Designing a Minibinder Against a Spo0A C-terminal Domain

The starting design was a 68-residue minibinder with two helices, both lying against a Spo0A C-terminal domain-containing protein from a Clostridiales bacterium. Every structure and binding outcome here was computed from modeled complexes, not measured.

Target sequence: MEEFNLKSENYIKESDKNLDKKVVNILLSLGISPNLQGYAFLKESIKLAIYNPSYIGAITKIMYPTIASKFKTTACRVERSIRHALDVSYMKGKIYNINEIFGLRILEENEKPTNFEFVALVADRLALELN

Starting binder: QEALEKEYKEFRKFMKEFEEAIEEAEDDDDDDDDELEELLEEFFKEFMRRLRVLRKRMRKYLKKKKNQ

In silico complex, binder last:
Amino acid sequence: MEEFNLKSENYIKESDKNLDKKVVNILLSLGISPNLQGYAFLKESIKLAIYNPSYIGAITKIMYPTIASKFKTTACRVERSIRHALDVSYMKGKIYNINEIFGLRILEENEKPTNFEFVALVADRLALELN
Amino acid sequence: QEALEKEYKEFRKFMKEFEEAIEEAEDDDDDDDDELEELLEEFFKEFMRRLRVLRKRMRKYLKKKKNQ
């Protein structure tokens, strides 16, 4: 079987363009629907963190303001909307589906991650799929 | 699997400490900017170091599952 060709290499690099779909699928599996204001902000946060992890280390000073500028809102609203989306996922009992995504017990019963923890963990898990 | 779960638990504890340092820097607007900046830089370096270790081990774990 001829498995090595330019299409295979292009497919791996094009998985970056399919990354948006993977983020969407994760958010939906966690019970975070497009109807929530935080959905778009979470999707953008995770994508930014995948490509540049320094955004996570500067979540308040850089990440939230960057997203706020893009969506023409405030950093405070970005932070609160993401928090609310995670709260909704938690109240539905679906936040724990993150354990299925990792294949490991990342969250214990009755734990709710902070915005910082959630974005960092999900972004790093998805970054593995780019390589 | 148990070892990797323990490492993620330790990483989450570290992230809570880092998050507390970020919050402290936000509350303290004035003084000690250089000391707080250095502290946050040290936290970020350690965050990246831990993340690289976890990523490498997670990649191995996923390869084993894929090959089974």
């Amino acid at each position: 079987m001829e498995e090595f060709n330019l299409k295979s290499e292009n497919y791996i690099k094009e998985s970056d363009k399919n990354l948006d779909k993977k983020v969407v699928n994760i958010l939906l599996s966690l019970g975070i629907s497009p109807n929530l204001q935080g959905y778009a902000f979470l999707k953008e946060s995770i994508k930014l963190a995948i490509y540049n992890p320094s955004y996570i280390g500067a979540i308040t000073k850089i990440m939230y303001p960057t997203i706020a500028s893009k969506f023409k809102t405030t950093a405070c609203r970005v932070e609160r909307s993401i928090r609310h989306a995670l709260d909704v996922s938690y109240m539905k009992g679906k936040i724990y589906n993150i354990n299925e995504i990792f294949g490991l017990r990342i969250l214990e019963e009755n734990e709710k991650p902070t915005n910082f923890e959630f974005v960092a963990l999900v972004a790093d898990r998805l970054a593995l799929e780019l390589n | 699997q148990e070892a990797l779960e323990k490492e993620y638990k330790e990483f989450r504890k570290f992230m809570k400490e880092f998050e507390e340092a970020i919050e402290e820097a936000e509350d303290d607007d004035d003084d000690d900017d250089d000391e707080l900046e250095e502290l946050l830089e040290e936290f970020f370096k350690e965050f990246m170091r831990r993340l690289r270790v976890l990523r490498k081990r997670m990649r191995k774990y996923l390869k084993k599952k894929k090959n089974q």

The binder's first helix ran from the target loop around L104, past target L121, E117 and F116, to target T60. Its second helix returned by way of target P53 to G57, then D124 and L128. Each design was made from the incumbent, the best so far, and compared with it.

In the presence of E5D+F11Y+E19R, predicted binding appeared greatly diminished, and the starting design stayed. Binder E5 had hydrogen-bonded to the backbone of target R105, F11 had rested on target L121, and E19 had hydrogen-bonded to target T114. The edits shortened one side chain, added a hydroxyl to another and reversed a charge. The variant could not be placed reliably, so its new contacts were unknown.

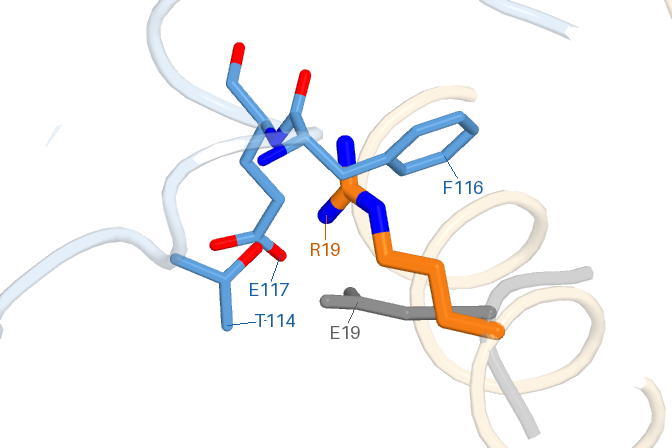
E19R near target T114, F116 and E117, with the variant laid onto the earlier pose, the old side chain gray, the new one orange and target residues blue. Here and below, any dashes link polar atoms that lie close in one sampled model; the text follows the consensus of the predictions, so the two can differ.

Seemingly, the predicted affinity of E5R+E19F+F47V+K65V was far lower than the incumbent's. Binder F47 had covered target I56 and A120, a nonpolar patch that valine might struggle to reach. The acids at binder positions 5 and 19 also went, while K65 had only grazed target G103. No dependable complex emerged to separate these effects.

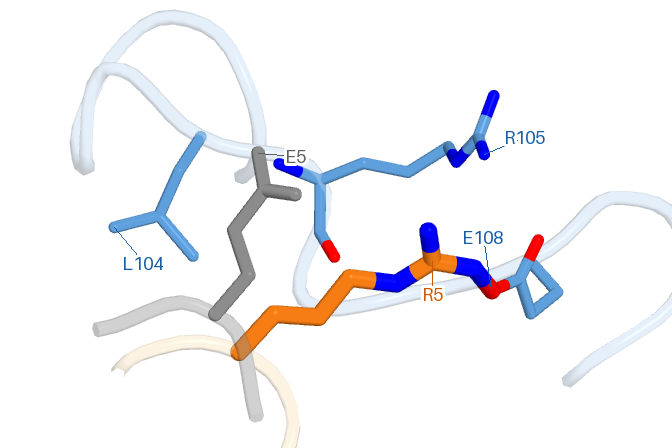
E5R with target L104, R105 and E108.

Carrying E2K+E26D+F44A+R55M, the binder was severely impaired in predicted binding. Binder E2 had no lasting target contact, but E26 had hydrogen-bonded to target T60, F44 had lain over target P53, S54 and G57, and R55 had paired with target D124. Losing a whole aromatic ring could have been costly, though the model gave no trustworthy placement to check.

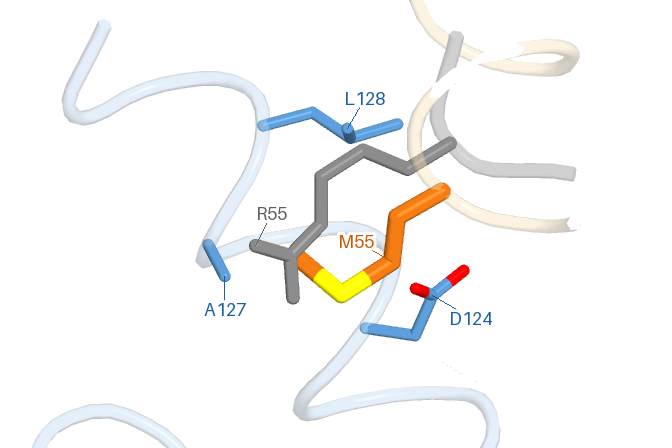
R55M with target D124, A127 and L128.

F43Y+L51R+Y61F on the binder sent predicted binding up, and this design became the incumbent. Binder L51 had simply leaned on target D124, whereas R51 formed a salt bridge with it and also reached target P53. Putting a positive charge beside that acid plausibly helped, although no edit was tested alone. Binder F61 gave up the tyrosine's hydrogen bond to the target G103 backbone but lay against G103 and L104. Position 43 had no stable contact before or after.

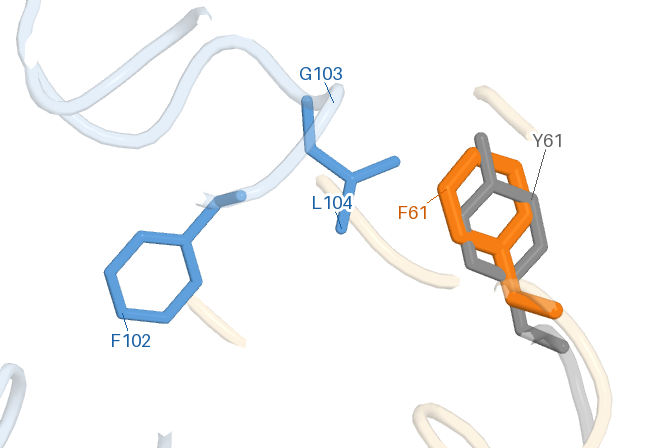
Y61F with target F102, G103 and L104.

With F11Y+F18W+M48L+M58Q present, modeled binding appeared much weaker. Binder Y11 gained a hydrogen bond to target D124, W18 additionally reached target I56, and L48 stayed on target P53. Binder Q58 hydrogen-bonded to the target F102 backbone but lost methionine's nonpolar contact with F102 and L104, and binder F47 left target A120. The new hydrogen bonds perhaps could not repay the lost hydrophobic contact.

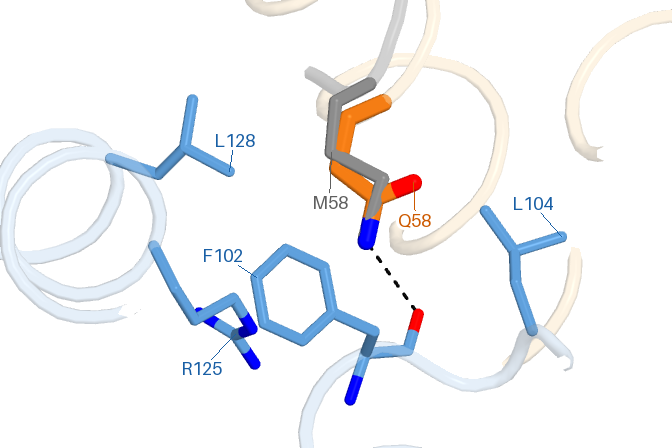
M58Q with target F102, L104, R125 and L128.

The computed affinity of E5V+R12W+I22V+A25Q seemed far below the incumbent's. Binder R12 had formed salt bridges with target E111 and E117 and a hydrogen bond to the target I106 backbone. Tryptophan has no charge to offer those acids, and valine at binder position 5 has no polar side chain for target R105. Binder I22 had touched target F116, while A25 had no regular partner. The variant's position was too uncertain to confirm any cause.

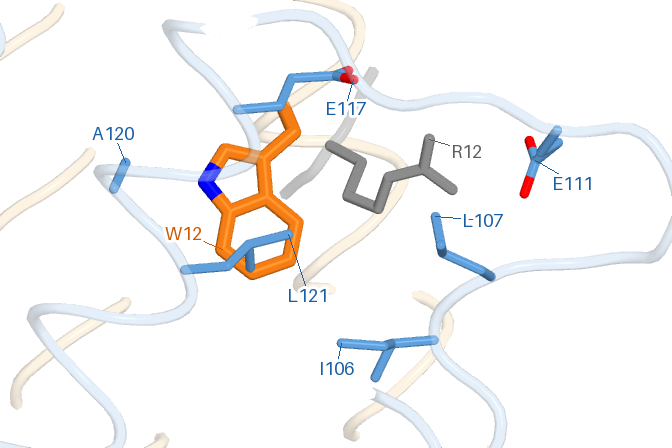
R12W with target I106, L107, E111, E117, A120 and L121, the variant laid onto the earlier pose.

Bearing R12W+M15K+E19Y+K65Y, the binder was predicted to be heavily impaired. Besides removing the charge at binder position 12, this put lysine where M15 had nestled against target F116 and L121, probably an uncomfortable place for a charge. Binder E19's carboxylate beside target T114 and K65's marginal contact were also replaced. Again, no reliable arrangement was found.

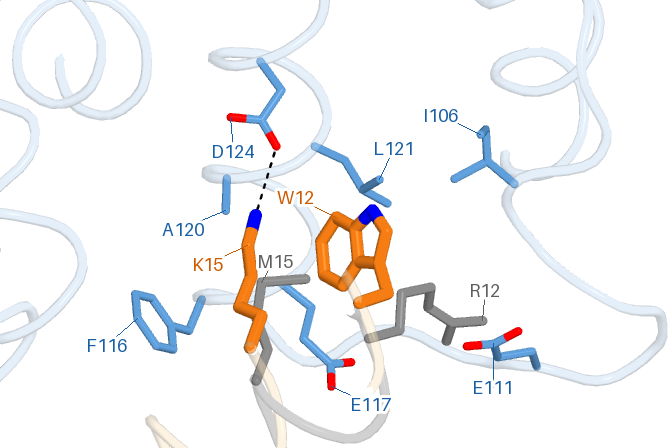
R12W+M15K with target I106, E111, F116, E117, A120, L121 and D124.

Y8T+E19A+R59L took predicted binding sharply down. Binder Y8 had spanned target F102, L104, I106 and L121, a hydrophobic cluster that threonine is probably too small to cover. Alanine also trimmed away most of the side chain that had met target T114 and F116, and binder R59 had rested on target L128. With the complex unresolved, the blame could not be divided.

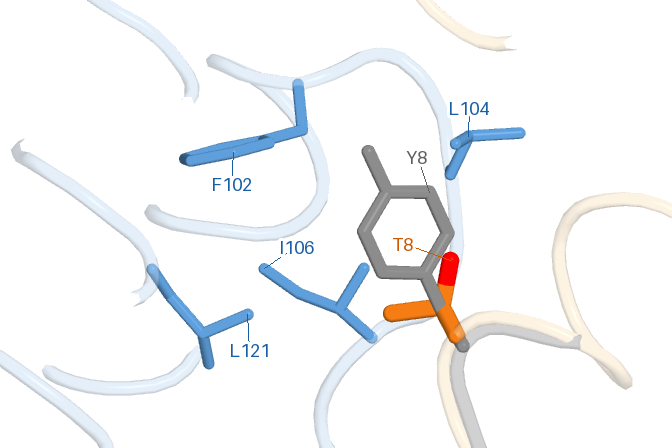
Y8T with target F102, L104, I106 and L121.

In the presence of R12Y+F44L+F47Y+R55Y, predicted binding appeared diminished. Binder Y12 hydrogen-bonded to target E117, but arginine's salt bridges were gone, and binder E19 now sat near the like charge of E117. Binder L44 held only target S54, Y47 held only target I56, and Y55 traded the bridge to target D124 for contact with A127. Binder Y8 and F11 also came off target L121, suggesting a broadly loosened interface.

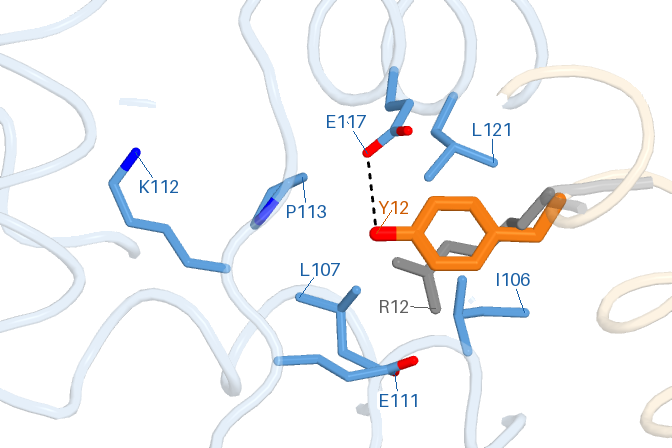
R12Y with target I106, L107, E111, K112, P113, E117 and L121.

Seemingly, L4F+E26D+F47M had much lower predicted affinity than the incumbent. It enlarged the binder residue resting on target L104, shortened the acid that bonded to target T60, and replaced the ring over target I56 and A120 with a flexible chain. Any of these could have disturbed the fit, and the model settled on no credible complex.

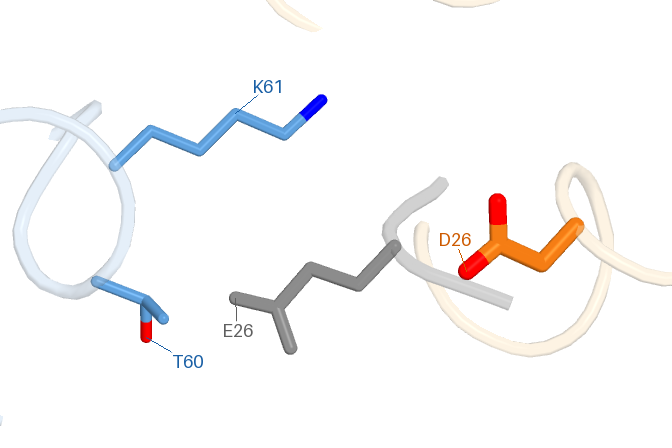
E26D with target T60 and K61, the variant laid onto the earlier pose.

Carrying K16R+E19I+E23H+R55M, the binder was improved in predicted binding and became the incumbent. Binder K16 had only brushed target E117, whereas R16 formed a salt bridge with it. Binder I19 gave up the hydrogen bond to target T114 but stayed on F116, and removing an acid near E117 may have complemented the new arginine. Binder M55 lay against target D124 and L128, while R51 still supplied a counter-charge for D124. H23 only skimmed the target. R55M had earlier appeared in a losing design, a reminder that a group's outcome need not describe each member.

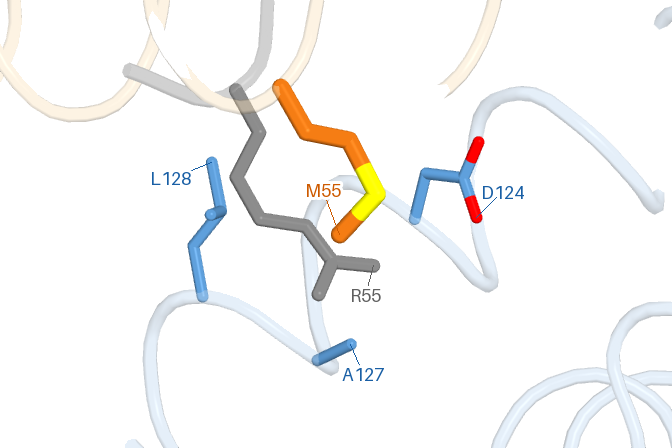
R55M with target D124, A127 and L128.

F18R+E37Y+R51D+R59V on the binder drove predicted binding far down. Binder D51 put an acid where arginine had paired with target D124, inviting repulsion. R18 brought a charge to where phenylalanine had covered target G57 and F116, Y37 could not keep binder E37's salt bridge to target K61, and V59 shortened the side chain at target L128. These remained inferences, since the variant had no convincing placement.

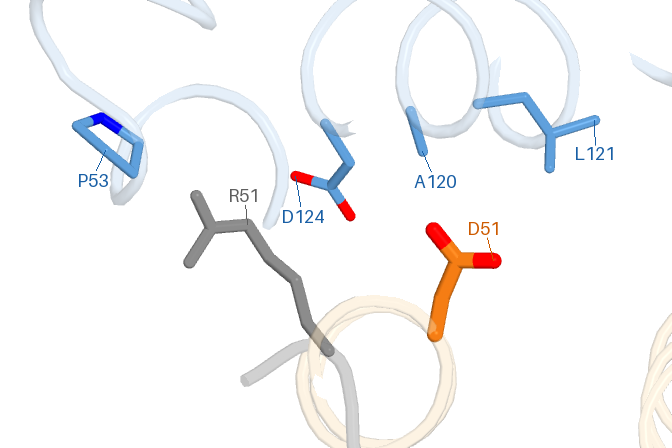
R51D with target P53, A120, L121 and D124.

With E5D+I22E+E37N+F47Y, modeled binding appeared greatly reduced. Binder D5 kept the hydrogen bond to target R105 but lost its snug contact with L104 and R105. Binder E22 made only glancing contacts where isoleucine had rested on target T60, N37 lost the bridge to target K61, and Y47 no longer met target G57 or A120. Binder E26 also lost its hydrogen bond to T60, so that end of the interface seemed to slacken.

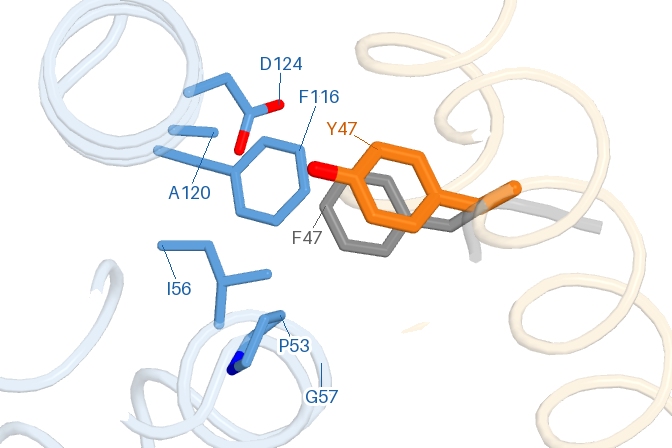
F47Y with target P53, I56, G57, F116, A120 and D124.

The predicted affinity of F11Y+I19M+F47L+F61Q was lower than the incumbent's. Binder Y11 stayed on target L121, and M19 added target I59. However, L47 scarcely reached target F116, where phenylalanine had covered I56, G57, F116 and A120, and Q61 barely met target L104. Binder I22 and E26 both left target T60. Lost aromatic coverage offered a likely explanation.

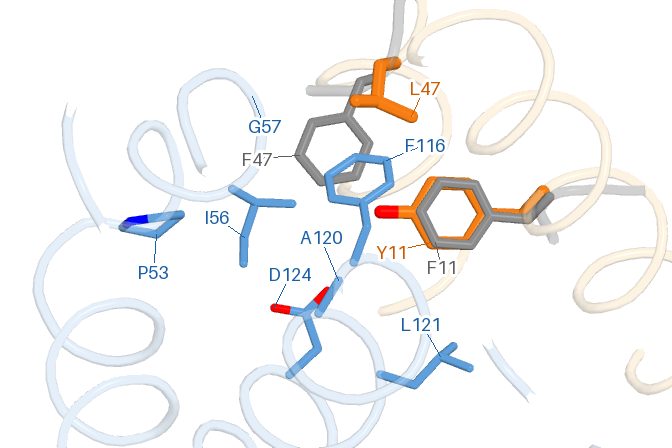
F47L+F11Y with target P53, I56, G57, F116, A120, L121 and D124.

Carrying E26D+R59K+K66A, the binder was essentially unchanged in predicted binding, and the incumbent stayed. Binder D26 still hydrogen-bonded to target T60, K59 held target L128 more faintly than arginine had, and position 66 had no steady partner either way. E26D was thus tolerated here, suggesting that its companions mattered more in the earlier designs containing it.

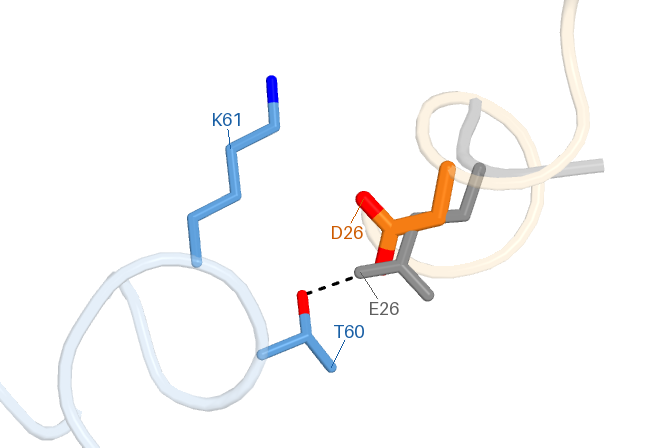
E26D with target T60 and K61.

E5D+F44E+L62E+K65L sent predicted binding steeply down. Binder D5 kept target R105 but lost L104. E44 hardly reached target G57, where phenylalanine had covered S54 and G57. Binder E62 gained a salt bridge to target R125 but surrendered leucine's contact with L128, binder M58 slipped off target F102, and L65 had no lasting contact. The added charge pair apparently did not offset the lost nonpolar surface.

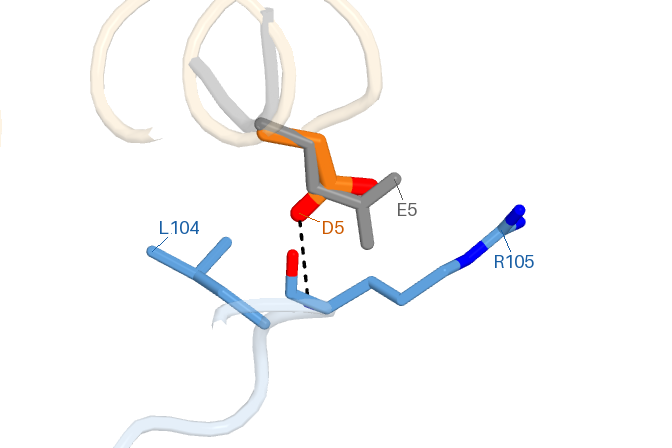
E5D with target L104 and R105.

The best design overall combined F43Y+L51R+Y61F with K16R+E19I+E23H+R55M. It was predicted to bind far better than the start, with a confidently modeled interface.

Final binder: QEALEKEYKEFRKFMREFIEAIHEAEDDDDDDDDELEELLEEYFKEFMRRRRVLMKRMRKFLKKKKNQ

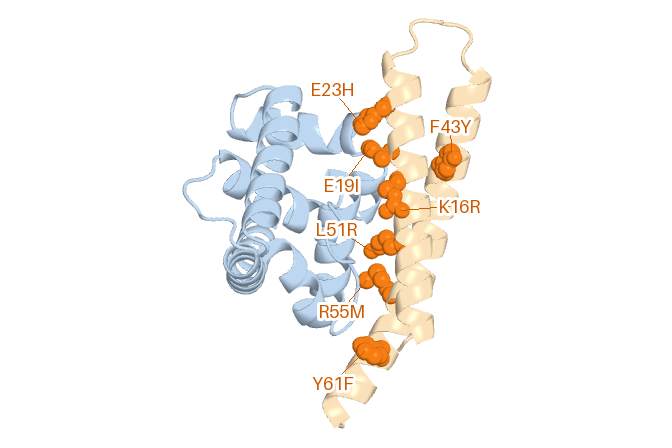
The whole final complex, with the target pale blue, the binder pale orange and side chains that differ from the start as orange spheres.

Although edits always came in groups, the predictions favored a consistent pattern of broad nonpolar coverage. Binder Y8, M58 and F61 lay around target F102 to L104, F11 and M15 against target L121, and F18 and I19 against target F116. Binder F44 and F47 covered the target stretch from S54 to G57, and M55 and L62 met target L128. Every design replacing F44 or F47 fared worse.

The predictions also favored arginine facing the target's acids, with binder R12 at E111 and E117, R16 at E117, and R51 at D124. Glutamate at binder position 5, beside target L104 and R105, and at position 37, beside target K61, belonged to the preferred design, while either acid served at position 26. They argued against shrinking the aromatic anchors, placing polar or charged groups on the hydrophobic patches, and trading nonpolar contact for an extra hydrogen bond or salt bridge.